The target is a Staphylococcus protein annotated as genomic island nu Sa alpha2, possibly a single domain of it.

Target sequence: MVSEEEFRLLKQSITELAAKMGNNQLETYSVSLLFLEMEYGLESFDKIFTAFLRYTSERHSDDMNAEDLKVLIDKYNESNHEISDFMKNKIIIGFATNYIPSLGELATELQTDMICNGIKKENN

Starting binder, an 80-residue helical miniprotein: SSEAERKRAFREAMEANLASNRRDLDYLKAKAEELGKKYAGDPTLRRMYEEEIIPLLDAVQRKLDALMAQDFEDVWRAYQ

Predicted starting complex, target first:
């Protein structure tokens, strides 16, 4: 039916605009768009953001690790769907690069790991 | 060109990009409303509009608002 195609094209246009906005001459993941793609709300975004801020305020950068942050993401996951490890890495990088500079070194480590393992091209 | 000139050029490009994105978002909101009204009698399409399209638009609007609310000096520092 033509009507479903109109809605699909509209959704694709919104998604393309969102991707365009996330490309501010900075190599980042738009963390807000990741939440949109997972169909999560602002409440989950704010809870995870607040949890990340608390985590970083309590620790030196040497004591931070991605596994702790992934537990926090799971804690505030609004859906019954498991968030993939790849998506969790993107969320951490997105918060680090857009909002939480103290996570910067950890984000670089994650980006390097993802590049080094990039031969495993997976659709996540 | 000097660092000051590069900083100014970056700011102008960022502001122009934000303005273009706002115009595009306003267009997509209007189109979404048009299609939502056009197909309001179809329960499947109404659900798609209400459960997928509207939340997507709201989330993209929030992203635009956050980008527009950023302190330029913070954005410039992150770009460095």
């Amino acid at each position: 039916m033509v009507s479903e195609e109109e809605f699909r094209l509209l959704k694709q246009s919104i998604t393309e605009l969102a991707a365009k906005m996330g490309n501010n001459q900075l190599e980042t993941y738009s963390v807000s768009l990741l939440f949109l793609e997972m169909e999560y709300g602002l409440e989950s975004f704010d809870k995870i953001f607040t949890a990340f801020l608390r985590y970083t305020s309590e620790r030196h950068s040497d004591d931070m690790n991605a596994e702790d942050l992934k537990v926090l993401i799971d804690k505030y996951n609004e859906s019954n769907h498991e968030i993939s490890d790849f998506m969790k890495n993107k969320i951490i990088i997105g918060f680090a690069t857009n909002y939480i500079p103290s996570l910067g070194e950890l984000a670089t480590e994650l980006q390097t790991d993802m590049i080094c393992n990039g031969i495993k091209k997976e659709n996540n | 060109s000097s660092e000051a000139e590069r900083k100014r050029a970056f700011r102008e490009a960022m502001e122009a990009n934000l303005a273009s994105n706002r115009r595009d978002l306003d267009y997509l909101k209007a189109k979404a409303e048009e299609l939502g009204k056009k197909y309001a009698g179809d329960p499947t399409l109404r659900r798609m509009y209400e459960e997928e399209i509207i939340p997507l638009l709201d989330a993209v609007q929030r992203k635009l608002d956050a980008l527009m609310a950023q302190d330029f000096e913070d954005v410039w520092r992150a770009y460095q």

The site runs along a target helix, where Phe7, Leu10, Ile14, Leu17 and Met21 form a hydrophobic stripe edged by Glu6, Lys11 and Lys20. The binder's first two helices lie against it. Every structure here is predicted, and every outcome reflects a computed interface score rather than a measurement. Each variant is made from the baseline, the best binder so far, and compared with it.

## Positions 10 and 53

With phenylalanine 10 changed to tyrosine and isoleucine 53 to arginine, predicted affinity falls, so the starting design stays. Phe10, in helix 1, meets target Gln25, while Ile53, in helix 2, rests against target Leu10 and Lys11. The variant cannot be placed reliably. An arginine between a leucine and a lysine seems the likelier problem, but the changes are not separated.

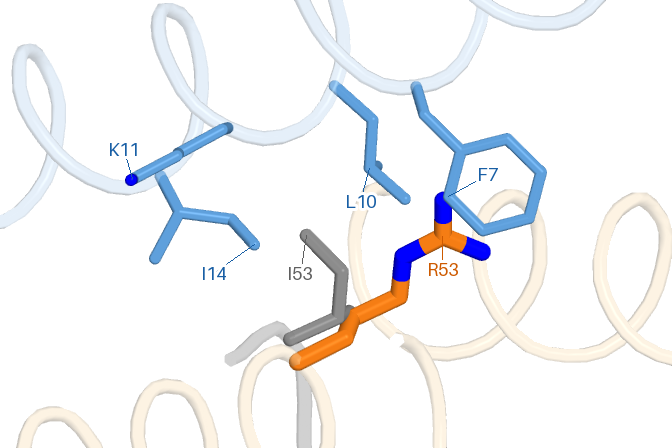
Isoleucine 53 (gray) to arginine (orange), overlaid on the earlier pose, with target Phe7, Leu10, Lys11 and Ile14 (blue). Dashes in these pictures mark polar contacts in a single prediction; some don't hold up in repeat predictions, and the text doesn't count them.

## Positions 27 and 54

Changing tyrosine 27 to phenylalanine and isoleucine 54 to valine raises predicted affinity, and both enter the baseline. Tyr27, in helix 1, has no consistent partner, whereas Phe27 reaches target Leu33 and Glu37. Losing the hydroxyl probably lets the ring settle against nonpolar atoms there. Position 54 makes no lasting target contact either way, though it could matter indirectly.

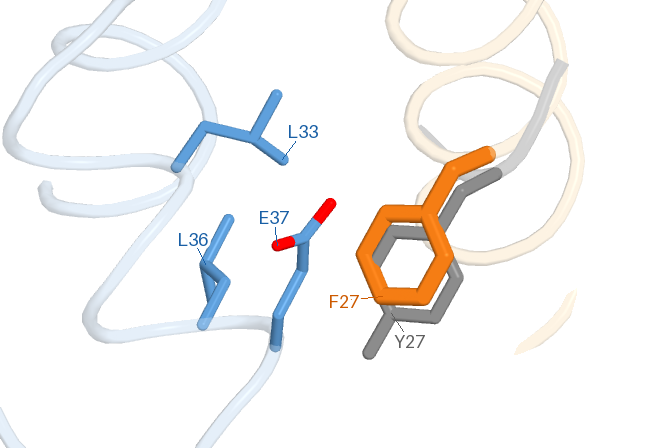
Tyrosine 27 to phenylalanine, the old binder overlaid on the new pose, with target Leu33, Leu36 and Glu37.

## Position 56

Leucine 56 to alanine is superior by the score and is carried forward. In helix 2, the leucine leans on target Ile14, which alanine only grazes. Meanwhile binder Val60 picks up target Leu17, and binder Asn21 gains a hydrogen bond to target Lys20. The smaller side chain may let the helices seat better.

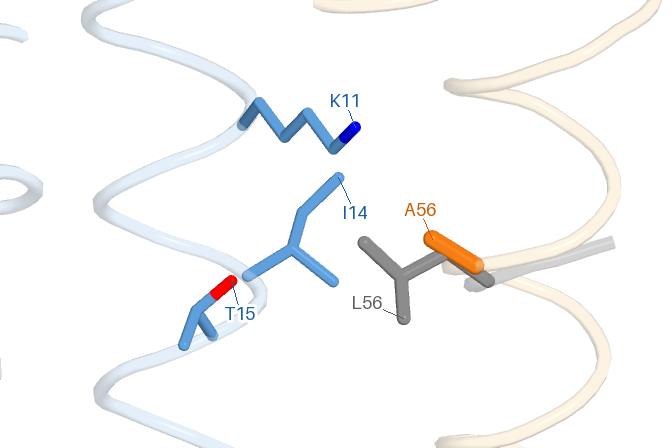
Leucine 56 to alanine, with target Lys11, Ile14 and Thr15.

## Positions 14 and 21

With methionine 14 to arginine and asparagine 21 to aspartate, the variant is predicted to bind more tightly and becomes the baseline. Asp21, in helix 1, still lies against target Leu17 and Met21, but the hydrogen bond to target Lys20 becomes a salt bridge. That pairing is the plausible source of the gain, since position 14 merely loses a glancing contact with target Asn24.

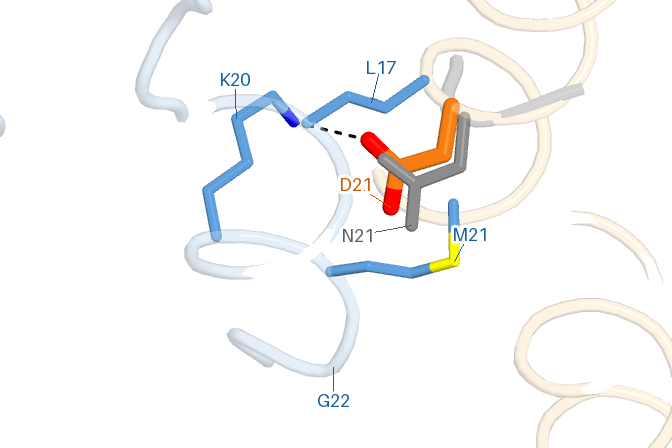
Asparagine 21 to aspartate, with target Leu17, Lys20, Met21 and Gly22.

## Positions 27 and 63

Phenylalanine 27 to lysine with lysine 63 to alanine makes predicted affinity fall sharply. In the baseline, Phe27 covers target Leu33, Leu36 and Glu37, while Lys63, in helix 2, hydrogen-bonds to the target backbone at Ala18 and Met21. The variant has no trustworthy pose, but removing either the ring or the amine could be costly.

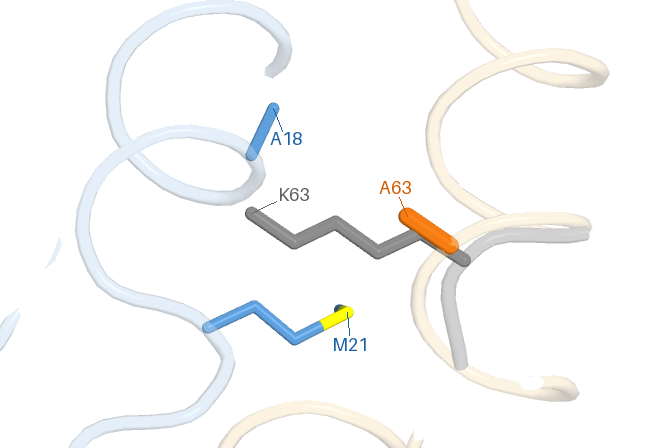
Lysine 63 to alanine, overlaid on the earlier pose, with target Ala18 and Met21.

## Positions 28 and 67

Changing leucine 28 to methionine and leucine 67 to aspartate is expected to give a much weaker binder. Met28 keeps the leucine's partners and adds target Leu17. Leu67, in helix 2, covers target Met21 and Gly22, but Asp67 hardly reaches the methionine, and binder Asp21, Leu25 and Lys63 also lose contacts. A carboxylate probably suits this nonpolar spot poorly.

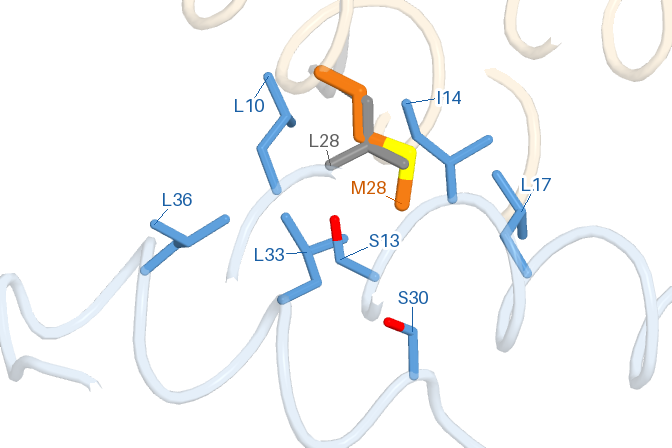
Leucine 28 to methionine, with target residues including Leu10, Ile14, Leu17 and Leu33.

## Positions 24 and 79

Aspartate 24 to threonine with tyrosine 79 to glutamine is far inferior by the score. Thr24, in helix 1, stays against target Leu17 and Leu33 and removes a negative charge near target Glu37, which looks favorable on paper. However, Gln79, in helix 3, lets go of target Gln25, and binder Leu28, Leu45 and Lys63 lose contacts. Either change could be responsible.

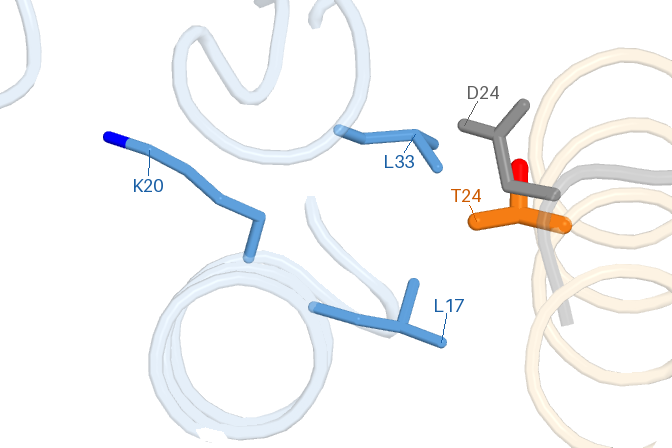
Aspartate 24 to threonine, with target Leu17, Lys20 and Leu33.

## Position 24

Changing aspartate 24 to histidine alone lowers predicted affinity greatly. Histidine also keeps target Leu17 and Leu33 without the repulsion, yet binder Phe27 loses target Leu33, binder Val60 loses target Leu17, and binder Lys63 loses its bond to the target Met21 backbone. Aspartate may help position the binder, perhaps through attraction to nearby target Lys20.

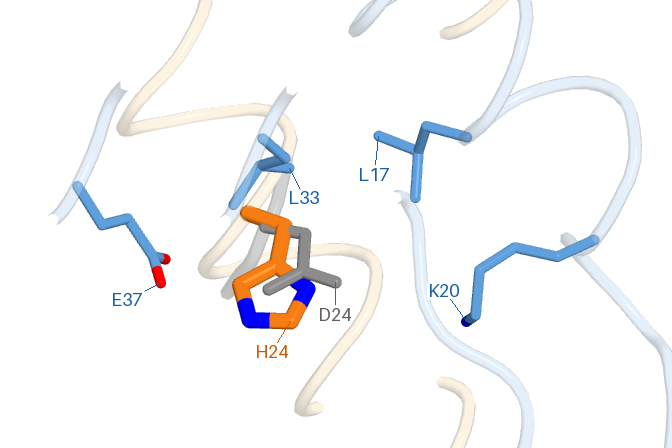
Aspartate 24 to histidine, with target Leu17, Lys20, Leu33 and Glu37.

## Positions 20 and 67

With serine 20 to glycine and leucine 67 to phenylalanine, the variant is predicted to bind more weakly. Phe67 still covers target Met21 and Gly22, but binder Lys63 loses its bond to that methionine's backbone. Gly20 gives up only a faint contact with target Glu27. The ring may crowd its neighbors, or glycine may loosen helix 1.

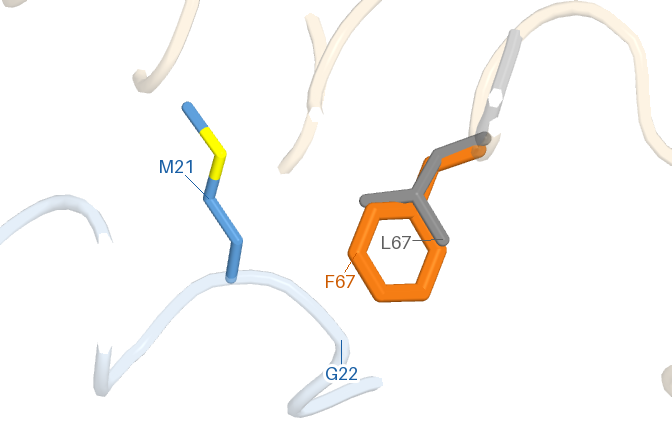
Leucine 67 to phenylalanine, with target Met21 and Gly22.

## Positions 14 and 39

Arginine 14 to glutamate with tyrosine 39 to leucine is inferior by the score. Glu14 gains a hydrogen bond to target Asn24. Leu39, in helix 1, keeps target Phe7 but loses target Ser3 and the hydrogen bond to target Glu6, whose salt bridge with binder Lys38 also goes. These losses seem to outweigh the new bond and some added packing elsewhere.

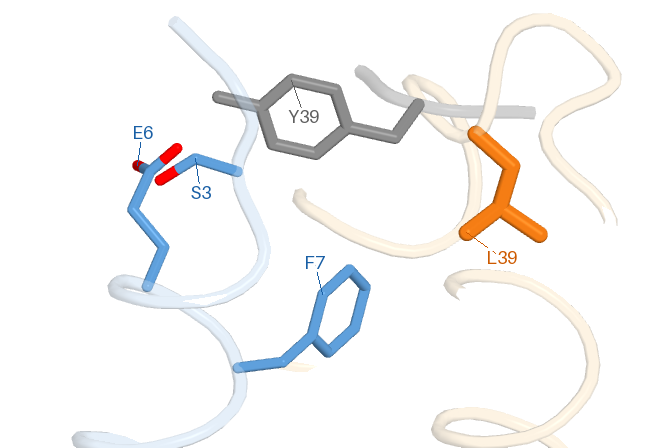
Tyrosine 39 to leucine, with target Ser3, Glu6 and Phe7.

## Positions 52 and 56

When glutamate 52 changes to aspartate and alanine 56 to lysine, predicted affinity falls steeply. Asp52, in helix 2, preserves the salt bridge to target Lys11, but Lys56 now presses against that same lysine, and binder Asp21, Phe27 and Ile53 lose contacts. Renewed bulk at 56, now positively charged, is a likely cause, consistent with alanine's advantage over leucine.

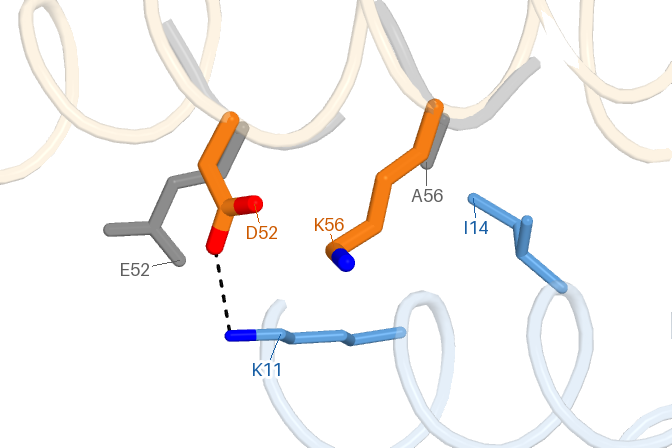
Glutamate 52 to aspartate and alanine 56 to lysine, with target Lys11 and Ile14.

## Positions 21 and 32

The variant with aspartate 21 to leucine and alanine 32 to leucine is expected to be a far weaker binder. Its placement is uncertain, so the explanation rests on chemistry. Leu21 cannot form the salt bridge to target Lys20, and position 32, where alanine just brushes target Leu10 from helix 1, may lack room for leucine.

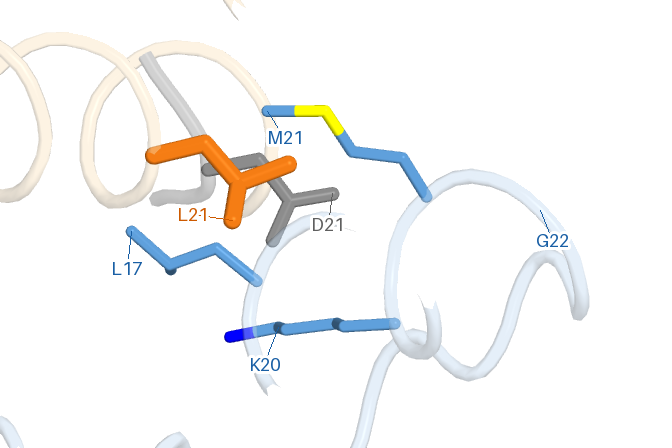
Aspartate 21 to leucine, with target Leu17, Lys20, Met21 and Gly22.

## Positions 25 and 27

Leucine 25 to tryptophan with phenylalanine 27 to valine lowers predicted affinity. Trp25 extends from target Leu17 to Met21, while Val27 falls short of target Leu36. Binder Ser20, Asp21 and Asp24 gain polar contacts, but binder Asp21 and Leu35 lose packing against the stripe. Helix 1 appears to trade hydrophobic fit for less valuable bonds.

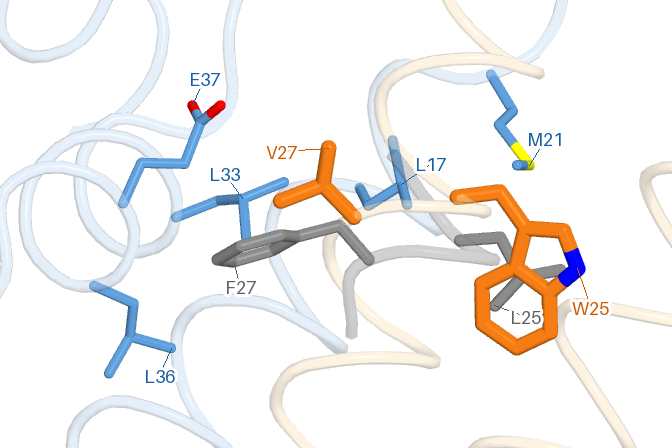
Phenylalanine 27 to valine and leucine 25 to tryptophan, with target Leu17, Met21, Leu33, Leu36 and Glu37.

## Positions 27 and 45

With phenylalanine 27 to methionine and leucine 45 to arginine, the variant is predicted to bind more weakly. Met27 keeps target Glu37 but loses target Leu33 and Leu36. Arg45, in helix 2, retains the leucine's partners and hydrogen-bonds to target Ser3, though binder Tyr49 leaves target Phe7. Again, new polar contacts apparently fail to repay lost packing.

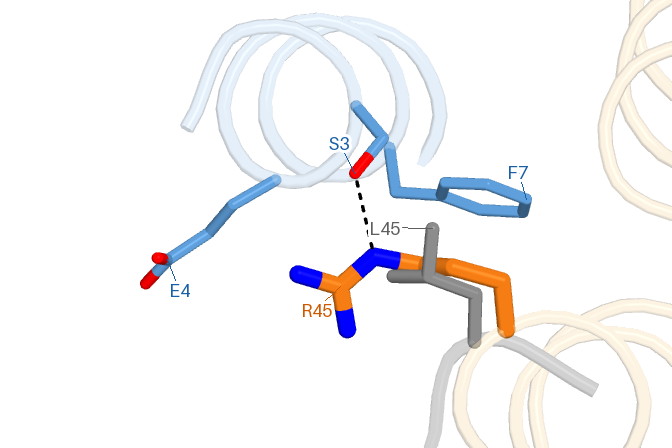
Leucine 45 to arginine, with target Ser3, Glu4 and Phe7.

## Positions 14 and 67

Returning arginine 14 to methionine while changing leucine 67 to lysine is far inferior by the score. Neither residue at 14 holds the target here. Lys67 keeps target Met21 but not Gly22, and binder Asp21, Lys63 and Tyr79 lose contacts. Together with the aspartate variant, this suggests that position 67 tolerates neither charge.

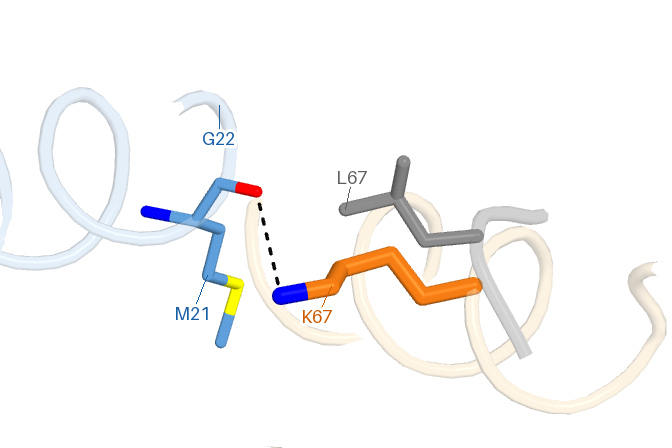
Leucine 67 to lysine, with target Met21 and Gly22.

## Position 79

Tyrosine 79 to phenylalanine leaves predicted affinity essentially unchanged, and the baseline keeps tyrosine. Phe79 no longer rests steadily on target Gln25, so that contact probably contributes little.

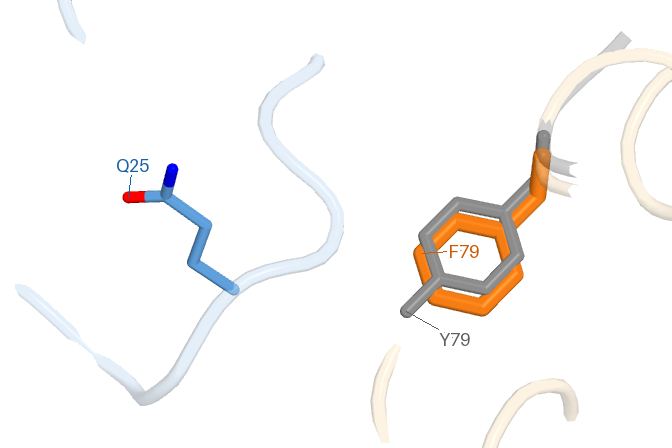
Tyrosine 79 to phenylalanine, with target Gln25.

## What the target wants

The best design carries methionine 14 to arginine, asparagine 21 to aspartate, tyrosine 27 to phenylalanine, isoleucine 54 to valine and leucine 56 to alanine. It is predicted to bind far more tightly than the start, with a confidently modelled interface.

Final sequence: SSEAERKRAFREAREANLASDRRDLDFLKAKAEELGKKYAGDPTLRRMYEEEIVPALDAVQRKLDALMAQDFEDVWRAYQ

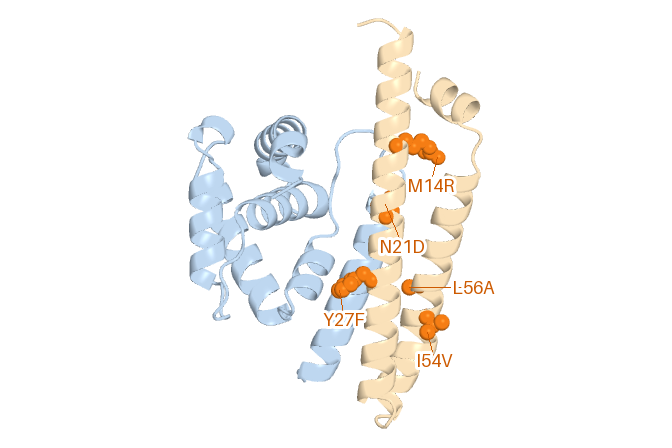
The final complex, with the target pale blue, the binder pale orange and the changed side chains as orange spheres.

The predictions favor continuous hydrophobic cover of the target's stripe. Binder Leu35, Leu45, Met48 and Tyr49 surround target Phe7; binder Leu28, Ile53 and Leu57 cover the middle; and binder Leu25, Val60, Leu64 and Leu67 take the end at target Leu17 and Met21. Phenylalanine at 27 extends that cover to target Leu33 and Leu36, while position 56 does best small.

Along the edges, they favor an acid at 21 for target Lys20, and retain binder Glu52 for target Lys11, binder Lys38 and Tyr39 for target Glu6, and binder Lys63 for the target backbone. Binder Asp24 is worth keeping despite its like-charged neighbor. They disfavor charge at 27, 53 or 67, bulk at 56, and polar bonds bought with lost packing. Of these preferences, only those at 24 and 56 rest on single changes; the others are inferred from paired changes or modelled contacts.